The target was the LPS-assembly lipoprotein LptE from Halomonadaceae.

Target sequence: MKRRSFISRALILLAATTLLAGCGFQLRGVGDTALDVPAVALSSPSGELRDAVAQALQGAGASLEDDAPLRVNLDEEQIRETRLTQGSSGNQQRRLTLTVPFSVQRSEDNAYLLDQQTLEASTNLTVDNDNLLSQDELRNEALASLRQEAARQLVDRLRALETP

Starting nanobody, numbered sequentially along the chain: EVQLLESGGGEVQPGGSLRLSCAASGFAVSLYTVHWYRQAPGKQREWVSTIMYLGILLYASSVKGRFTISRDNAKNTLYLQMSSLRAEDTAVYYCAKRVRGPFVPKDALYWGQGTLVTVKP

This is the structural model for those sequences.
């Protein structure tokens, strides 16, 4: 009969420790990568880019809240692939370029703090035209890396609003 | 050494006004982002307002339209003008500045001692 009381007290103690970790003593990371703003609203098409940006913002110390004082607006990602080598067999070089139009608004009055901006990231990859199964895996891995790079650039652009 | 000293707290009736001050030393308030936070009894510290070094003003939704952040660069002082005060605004108010540097924790903030604002029911 008293075991639910112990579980309840353990949950309260765990909740109390998380609350204490959230006050003044909590460490979030090295100062040059952290954001000063406590929260950001994110308007973006759903998908892996949104997830990468959300993780980067949270990793920089901002919570994602619909009523946050800053709103980041991401447009659809644009992917361009360019062949760099000739021929139909063997290893081929390609360049993937990811472009993401974005803006940042102050939620209070919808003023643009950054407008008509672009995140851009590129990488070269080598694919084996004789192994079609590995091409999709390499492309997907490259795109995930480009999305993480674009997310990092976005955080840097927000930091530029906060510090000289 | 960075120091922050809040003042101007007190008791006020609902609908009243107070102006909080934060005298800063060890840095120029004109060159850094500076914040107001508050902590009600039994609650976590919550963000209230920010003035960015470029002069961009941000407010929490709970205080928008009622509070105004400002600074006086000649006096090196941050202000929070509070109006239309409500019982839920009762808290200790702190000014804060991020600690930056290669060997400091990412979430480190300089805090003042705080100033108590009490809005009587």
């Amino acid at each position: 009969m008293k075991r639910r009381s112990f579980i309840s007290r353990a949950l309260i103690l765990l909740a109390a420790t998380t609350l204490l970790a959230g006050c003044g003593f909590q460490l979030r990371g090295v100062g040059d990568t952290a954001l000063d703003v406590p929260a950001v609203a994110l308007s973006s098409p759903s998908g892996e880019l949104r997830d990468a940006v959300a993780q980067a913002l949270q990793g920089a110390g901002a919570s994602l809240e619909d009523d946050a004082p800053l709103r980041v607006n991401l447009d659809e990602e644009q992917i361009r692939e360019t062949r760099l080598t000739q021929g139909s067999s063997g290893n081929q070089q390609r360049r993937l370029t990811l472009t993401v139009p974005f803006s940042v608004q102050r939620s209070e009055d919808n003023a643009y703090l950054l407008d008509q901006q672009t995140l851009e990231a590129s990488t070269n990859l080598t694919v084996d035209n004789d192994n079609l199964l590995s091409q999709d895996e390499l492309r997907n891995e490259a795109l995930a890396s480009l999305r993480q790079e674009a997310a990092r650039q976005l955080v840097d652009r927000l930091r530029a609003l906060e510090t000289p | 050494e960075v120091q922050l000293l809040e003042s101007g707290g007190g008791e006020v009736q609902p609908g009243g006004s107070l102006r909080l001050s934060c005298a800063a030393s060890g840095f120029a308030v004109s060159l850094y982002t500076v914040h107001w936070y508050r902590q009600a009894p039994g609650k976590q510290r919550e963000w209230v307002s920010t003035i960015m070094y470029l002069g961009i003003l941000l407010y929490a939704s709970s205080v928008k339209g009622r509070f105004t952040i400002s600074r006086d660069n000649a006096k090196n002082t941050l202000y929070l003008q509070m109006s239309s005060l409500r019982a839920e605004d009762t808290a200790v108010y702190y000014c804060a500045k991020r600690v930056r540097g290669p060997f400091v924790p990412k979430d480190a903030l300089y805090w003042g001692q705080g100033t108590l604002v009490t809005v009587k029911p």

All structures and outcomes described here were predicted by computation, and none was measured in an experiment.

The variant with binder Lys106 to Ala was assessed against the starting design, the first reference, and the predicted verdict was inconsequential. This CDR3 lysine had only grazed target Ala34, and alanine made similarly faint contacts around target Gly31, Ala34 and Ala60. A new backbone hydrogen bond between binder Val104 and target Gly31 brought no evident benefit, and the reference stayed.

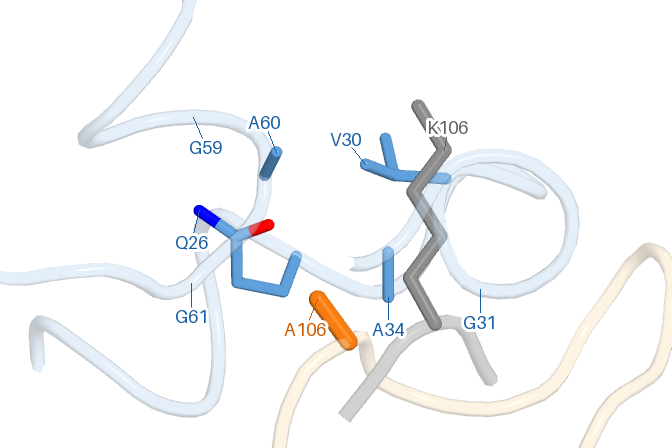
Lys106 to Ala near target Gly31, Ala34 and Ala60, with the old side chain gray, the new one orange and target residues blue. Only one of the repeated predictions is pictured each time, with dashes for its possible hydrogen bonds; the description keeps to bonds found in a majority of the models.

Arg98 to Ile and Lys106 to Arg were modeled together, and they appeared to impair binding severely. In the reference, binder Arg98 in CDR3 formed a salt bridge with target Asp36 and a hydrogen bond to the backbone of target Leu35. Isoleucine could supply neither, which may explain why the variant could not be placed reliably, although the edits were not separated.

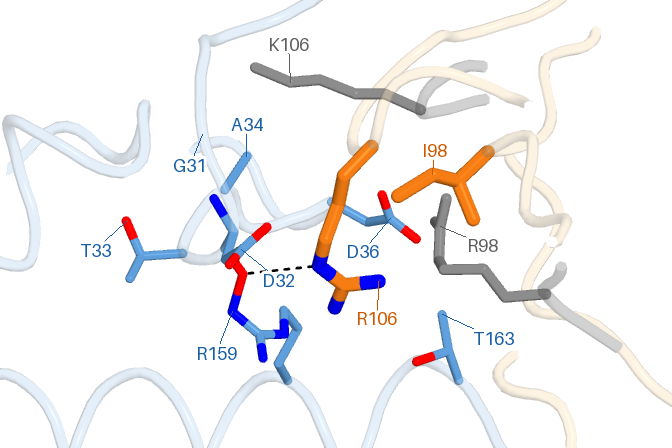
Arg98 to Ile and Lys106 to Arg, with target Ala34, Asp36 and Arg159.

The complex with the binder bearing Met52 to Leu and Lys106 to Leu was predicted to be tighter than with the reference. In CDR2, Leu52 kept the methionine's contacts with target Leu161 and Glu162. Binder Leu106 settled against target Gly29, Ala34 and Ala60, small residues suited to a nonpolar partner. Neither edit could be credited alone, and both entered the new reference.

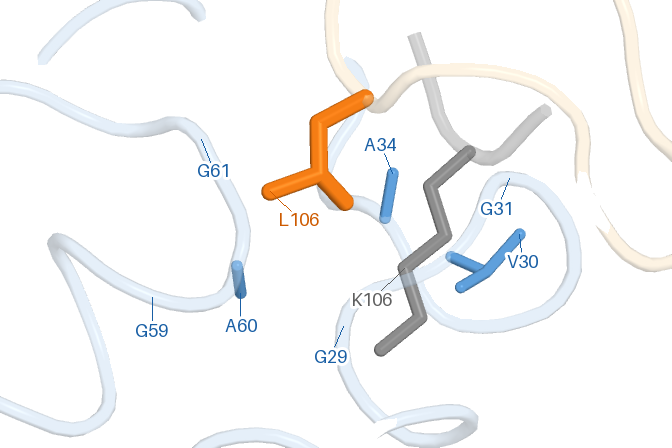
Lys106 to Leu beside target Gly29, Ala34 and Ala60.

Under Leu31 to Thr and Leu58 to Glu, predicted affinity fell steeply, and no dependable binding arrangement emerged. Binder Leu31 had merely brushed target Pro164, whereas binder Leu58 had rested on target Pro69, Leu70 and Arg106. Putting a charge into that partly nonpolar patch seemed the likelier cause, despite the nearby arginine. Neither edit was kept.

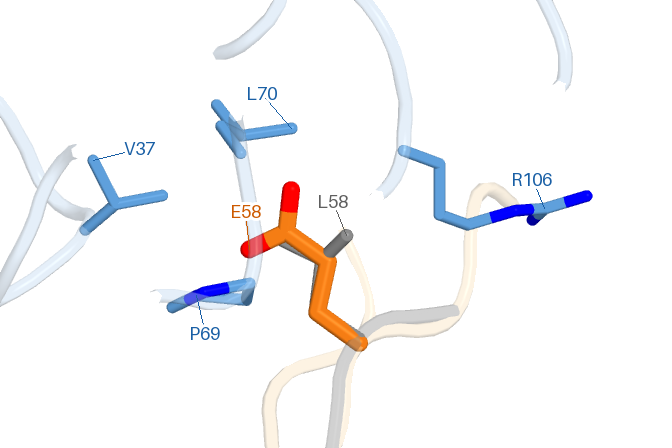
Leu58 to Glu, overlaid on the reference pose, with target Val37, Pro69, Leu70 and Arg106.

For the Pro102 to Lys variant, the computed verdict was neutral. This CDR3 proline had skimmed target Val30 and Asp32, and lysine only skimmed target Leu27 and Val30. The added charge formed no salt bridge with target Asp32, and proline was retained.

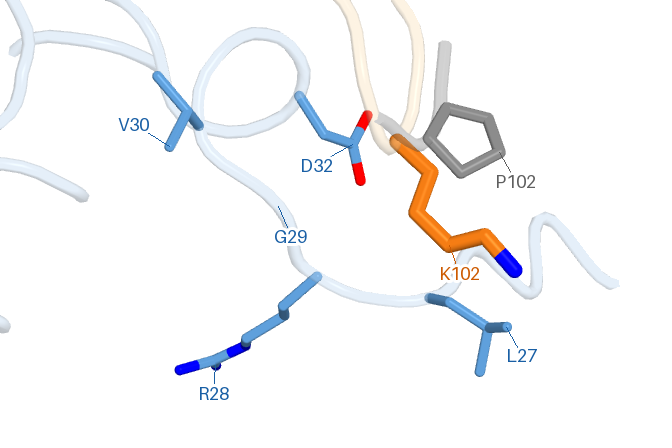
Pro102 to Lys near target Leu27, Val30 and Asp32.

Val99 to Ala, when modeled, appeared to weaken binding. The CDR3 valine had only a light contact with target Gly31, and alanine had no persistent contact. Elsewhere, binder Ser61 lost its hydrogen bond to target Asp67, while binder Arg100 gained a salt bridge with target Glu162. These changes did not clearly explain the loss; valine, which stayed, may have helped shape the loop.

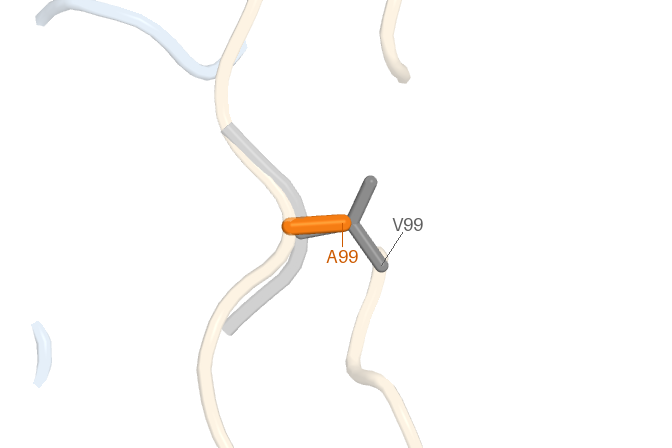
Val99 to Ala, with no target residue close enough to be drawn.

With Gly101 to His, the predicted complex was about as tight as with the reference. The glycine's backbone hydrogen bond to target Asp32 gave way to a glancing contact. Possibly in compensation, binder His35 gained a hydrogen bond to target Asp36 and binder Arg100 leaned on target Thr163. The reference was unchanged.

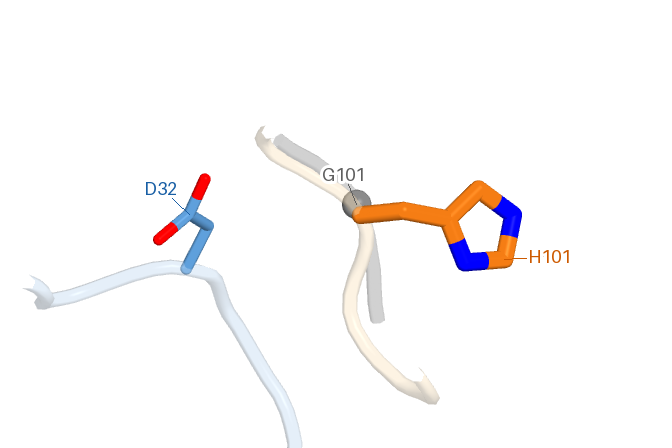
Gly101 to His next to target Asp32.

Under Arg100 to Tyr, expected affinity dropped sharply, and the binder found no convincing position on the target. This CDR3 arginine had formed a salt bridge with target Asp36 and hydrogen bonds to the backbones of target Gly31 and Ala34. A neutral aromatic ring presumably could not replace that network, even though it removed a like charge near target Arg159. Arginine stayed.

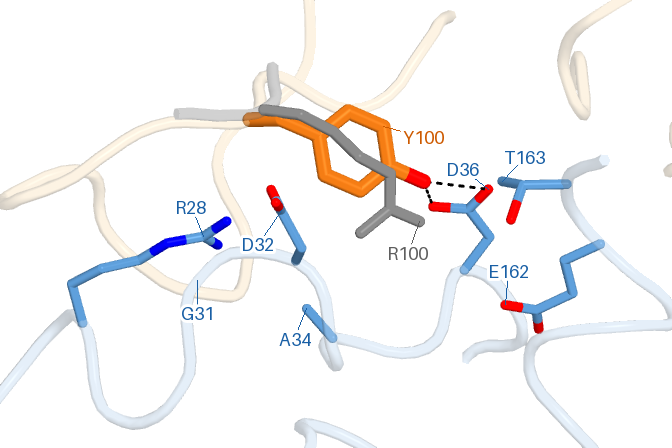
Arg100 to Tyr among target Gly31, Ala34 and Asp36.

The Leu57 to Trp variant received a predicted verdict of beneficial. This CDR2 position kept its backbone hydrogen bond to target Arg106, and the larger ring added packing against target Arg106 and Glu108. The broad indole face probably suited those long side chains, outweighing a lost hydrogen bond between binder Ser61 and target Asp67. This variant became the reference.

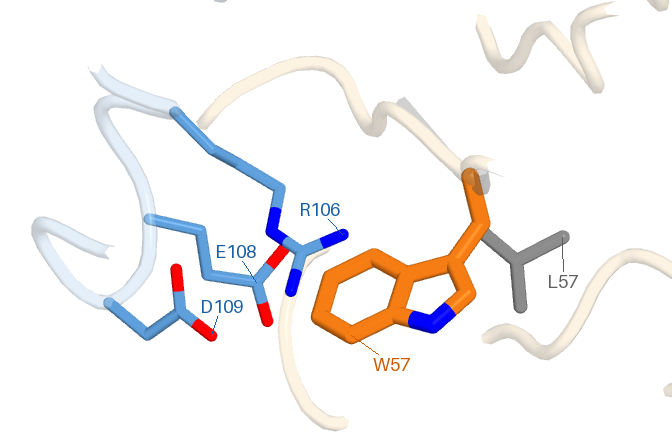
Leu57 to Trp beside target Arg106, Glu108 and Asp109.

The next edit modeled was Thr33 to Ala, and it appeared to enhance binding. In CDR1, alanine still sat against target Asp36 but gave up the threonine's hydrogen bond to the backbone of target Glu162. No new contact accounted for the gain, though a smaller residue may have fitted more easily beside the aspartate. Ala33 was carried forward.

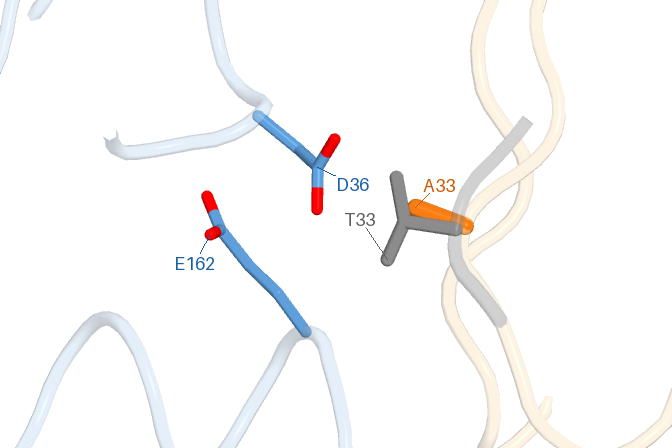
Thr33 to Ala with target Asp36 and Glu162.

The complex bearing Leu106 to Tyr was predicted to be looser than with the reference. Leucine had lain against target Val30, Ala34, Ala60 and Gly61, of which tyrosine retained only Gly61. Binder Arg100 also lost its hydrogen bond to the backbone of target Gly31. The rigid ring seemed a poor fit for this patch and was not adopted.

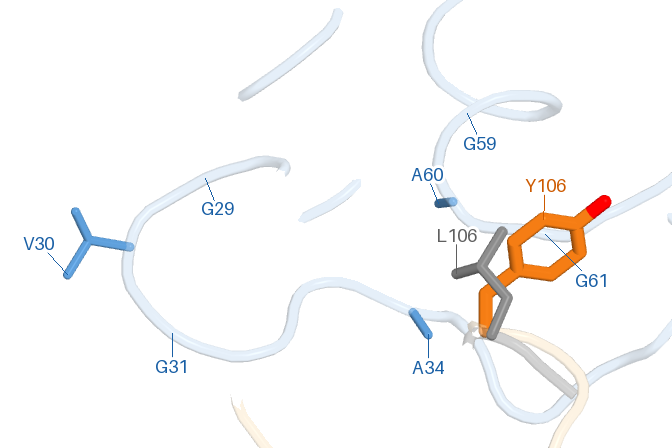
Leu106 to Tyr near target Val30, Ala34, Ala60 and Gly61.

Under Tyr53 to Glu and Arg98 to Ile, computed affinity went far down, leaving no trustworthy model of the complex. Binder Tyr53 had covered target Leu161 through Pro164, where glutamate would have put a like charge near target Glu162. Isoleucine again removed a salt bridge to target Asp36. Either edit could have contributed, and both were dropped.

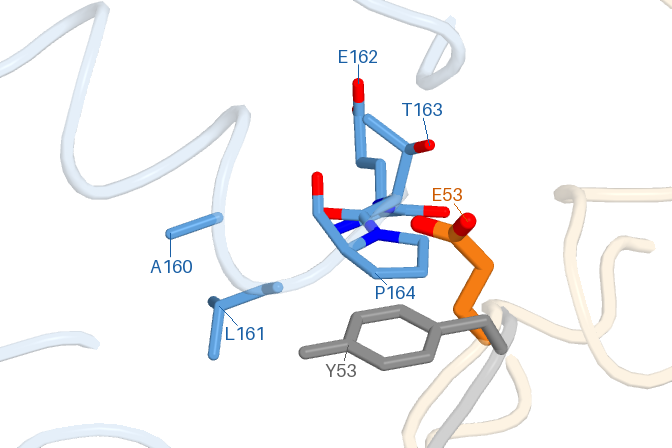
Tyr53 to Glu, overlaid on the reference pose, with target Ala160 through Pro164.

For the variant combining Ala33 to Leu and Pro102 to Ile, the predicted verdict was detrimental. Binder Leu33 reached target Glu162 as well as Asp36, while binder Ile102 only grazed target Val30. Binder Arg98 lost its packing against target Ala34. Crowding near target Asp36 was a plausible but untested cause, and the reference stood.

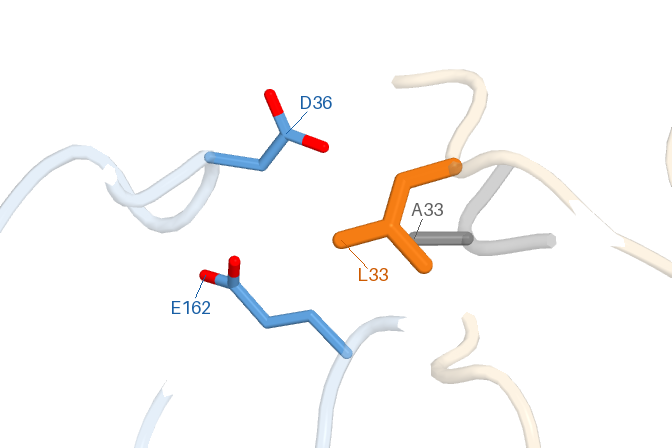
Ala33 to Leu with target Asp36 and Glu162.

Tyr53 to Ser and Tyr59 to Asn were modeled as a pair, and they appeared to strengthen binding. Binder Ser53 covered less of the target than the tyrosine had, but both it and neighboring Leu54 gained backbone-to-backbone hydrogen bonds with target Glu162, suggesting that the smaller residue let CDR2 draw closer. Binder Asn59 turned a faint contact with target Glu108 into a hydrogen bond. Their separate contributions were unknown, and both joined the reference.

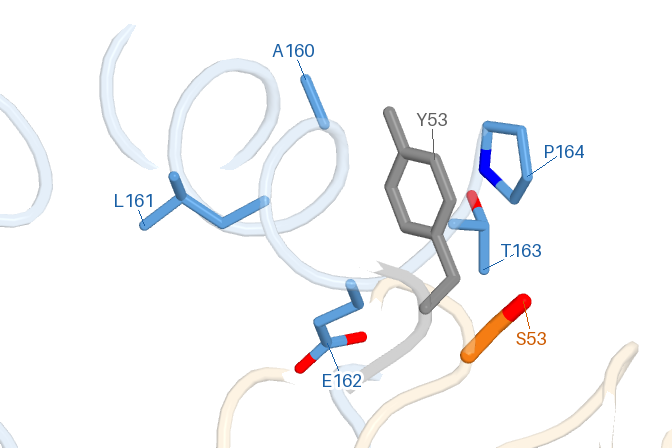
Tyr53 to Ser alongside target Ala160 through Pro164.

With Leu54 to Val and Arg98 to Asn, the modeled complex was likely looser than with the reference. Binder Val54 still lay along target Leu161 through Pro164 but lacked the backbone hydrogen bond to Glu162. Binder Asn98 touched target Asp36 without a salt bridge and no longer bonded to target Leu35. Either polar loss could have mattered, and neither edit was kept.

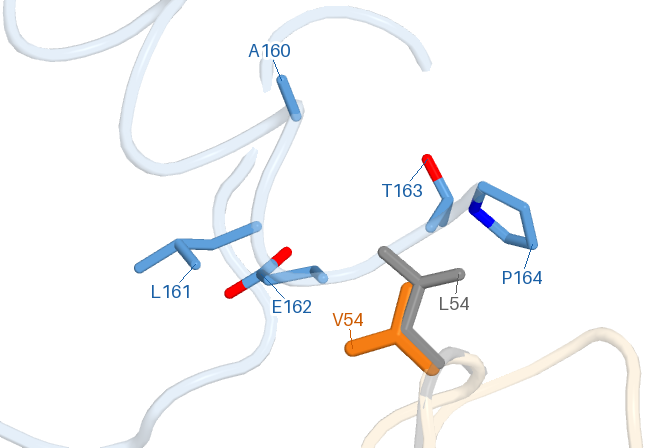
Leu54 to Val alongside target Ala160 through Pro164.

Under Leu106 to Ala, predicted affinity held steady. Packing against target Ala34 and Gly61 was exchanged for packing and a backbone hydrogen bond with target Arg28. The loop apparently had a comparable alternative, which cautioned against crediting the earlier paired gain to Leu106 alone. The reference kept leucine.

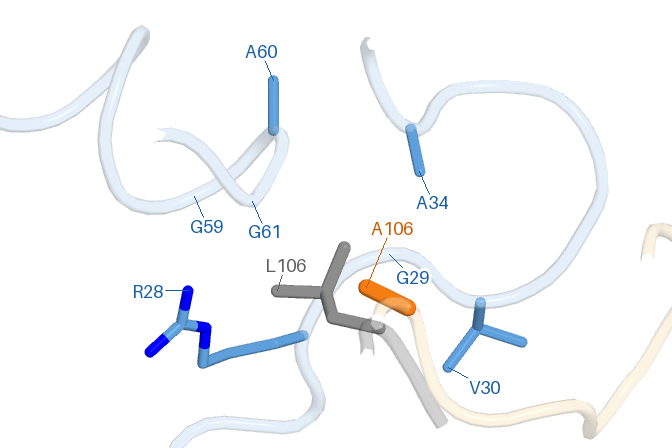
Leu106 to Ala near target Arg28, Ala34 and Gly61.

The computed verdict on Ala33 to Tyr with Phe103 to Tyr was strongly detrimental, and the binder could not be positioned with confidence. Binder Phe103 had made no lasting target contact, whereas binder Ala33 sat directly against target Asp36. Excess bulk at position 33 was therefore the more plausible cause, though not an isolated one. The pair was set aside.

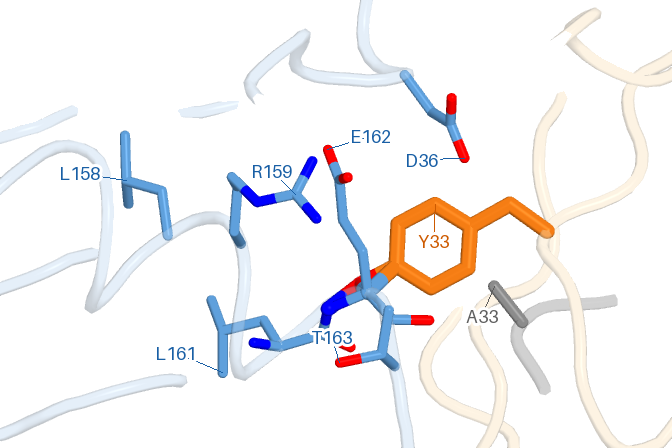
Ala33 to Tyr among target Asp36, Arg159 and Glu162.

Modeled together, Ala33 to Lys and Leu52 to Tyr appeared to impair binding greatly. Lysine formed a salt bridge and tyrosine a hydrogen bond with target Asp36, but the binder shifted. Its His35 lost contact with that aspartate, and its Ser53 lost the backbone hydrogen bond to target Glu162. The larger side chains seemingly gained their bonds at the expense of the overall fit, and neither was retained.

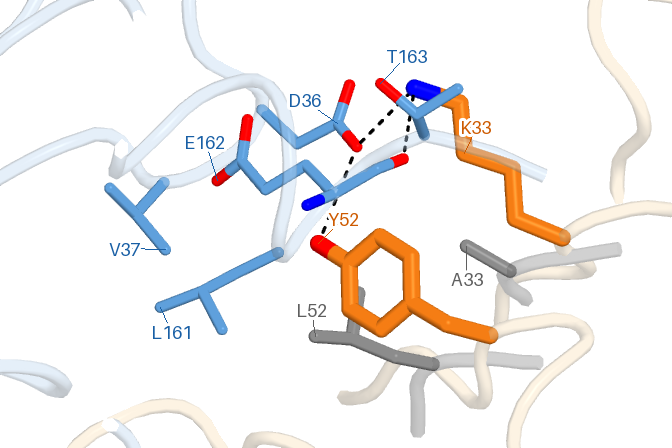
Ala33 to Lys and Leu52 to Tyr, with target Asp36, Val37 and Glu162.

The best design overall carried Thr33 to Ala, Met52 to Leu, Tyr53 to Ser, Leu57 to Trp, Tyr59 to Asn and Lys106 to Leu. It was predicted to bind far better than the starting design, with a confidently modeled interface.

Final sequence: EVQLLESGGGEVQPGGSLRLSCAASGFAVSLYAVHWYRQAPGKQREWVSTILSLGIWLNASSVKGRFTISRDNAKNTLYLQMSSLRAEDTAVYYCAKRVRGPFVPLDALYWGQGTLVTVKP

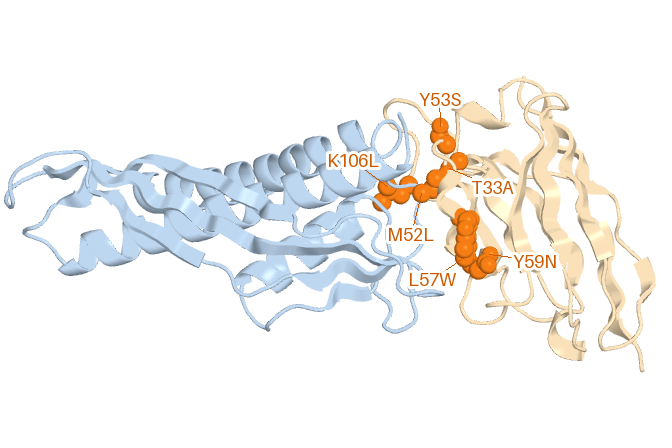
The whole final complex, with the target pale blue, the binder pale orange and side chains that differ from the start as orange spheres.

The predictions favored a binder that held target Asp36 and the adjoining loop backbone with Arg98 and Arg100, with His35 and a small Ala33 alongside. Against target Leu161 through Pro164, they favored leucines at binder positions 52 and 54 flanking a small Ser53, in an arrangement that allowed backbone hydrogen bonds. Around target Pro69, Arg106 and Glu108, the preferred binder offered a broad aromatic Trp57, a nonpolar Leu58 and a hydrogen-bonding Asn59.

Binder positions 101 and 102 tolerated the single edits tried, and position 106 accepted leucine or alanine. The predictions disfavored tyrosine at 100 or 106 and alanine at 99. On the evidence of paired edits only, they also disfavored losing Arg98, adding bulk at 33 and placing glutamate at 53 or 58.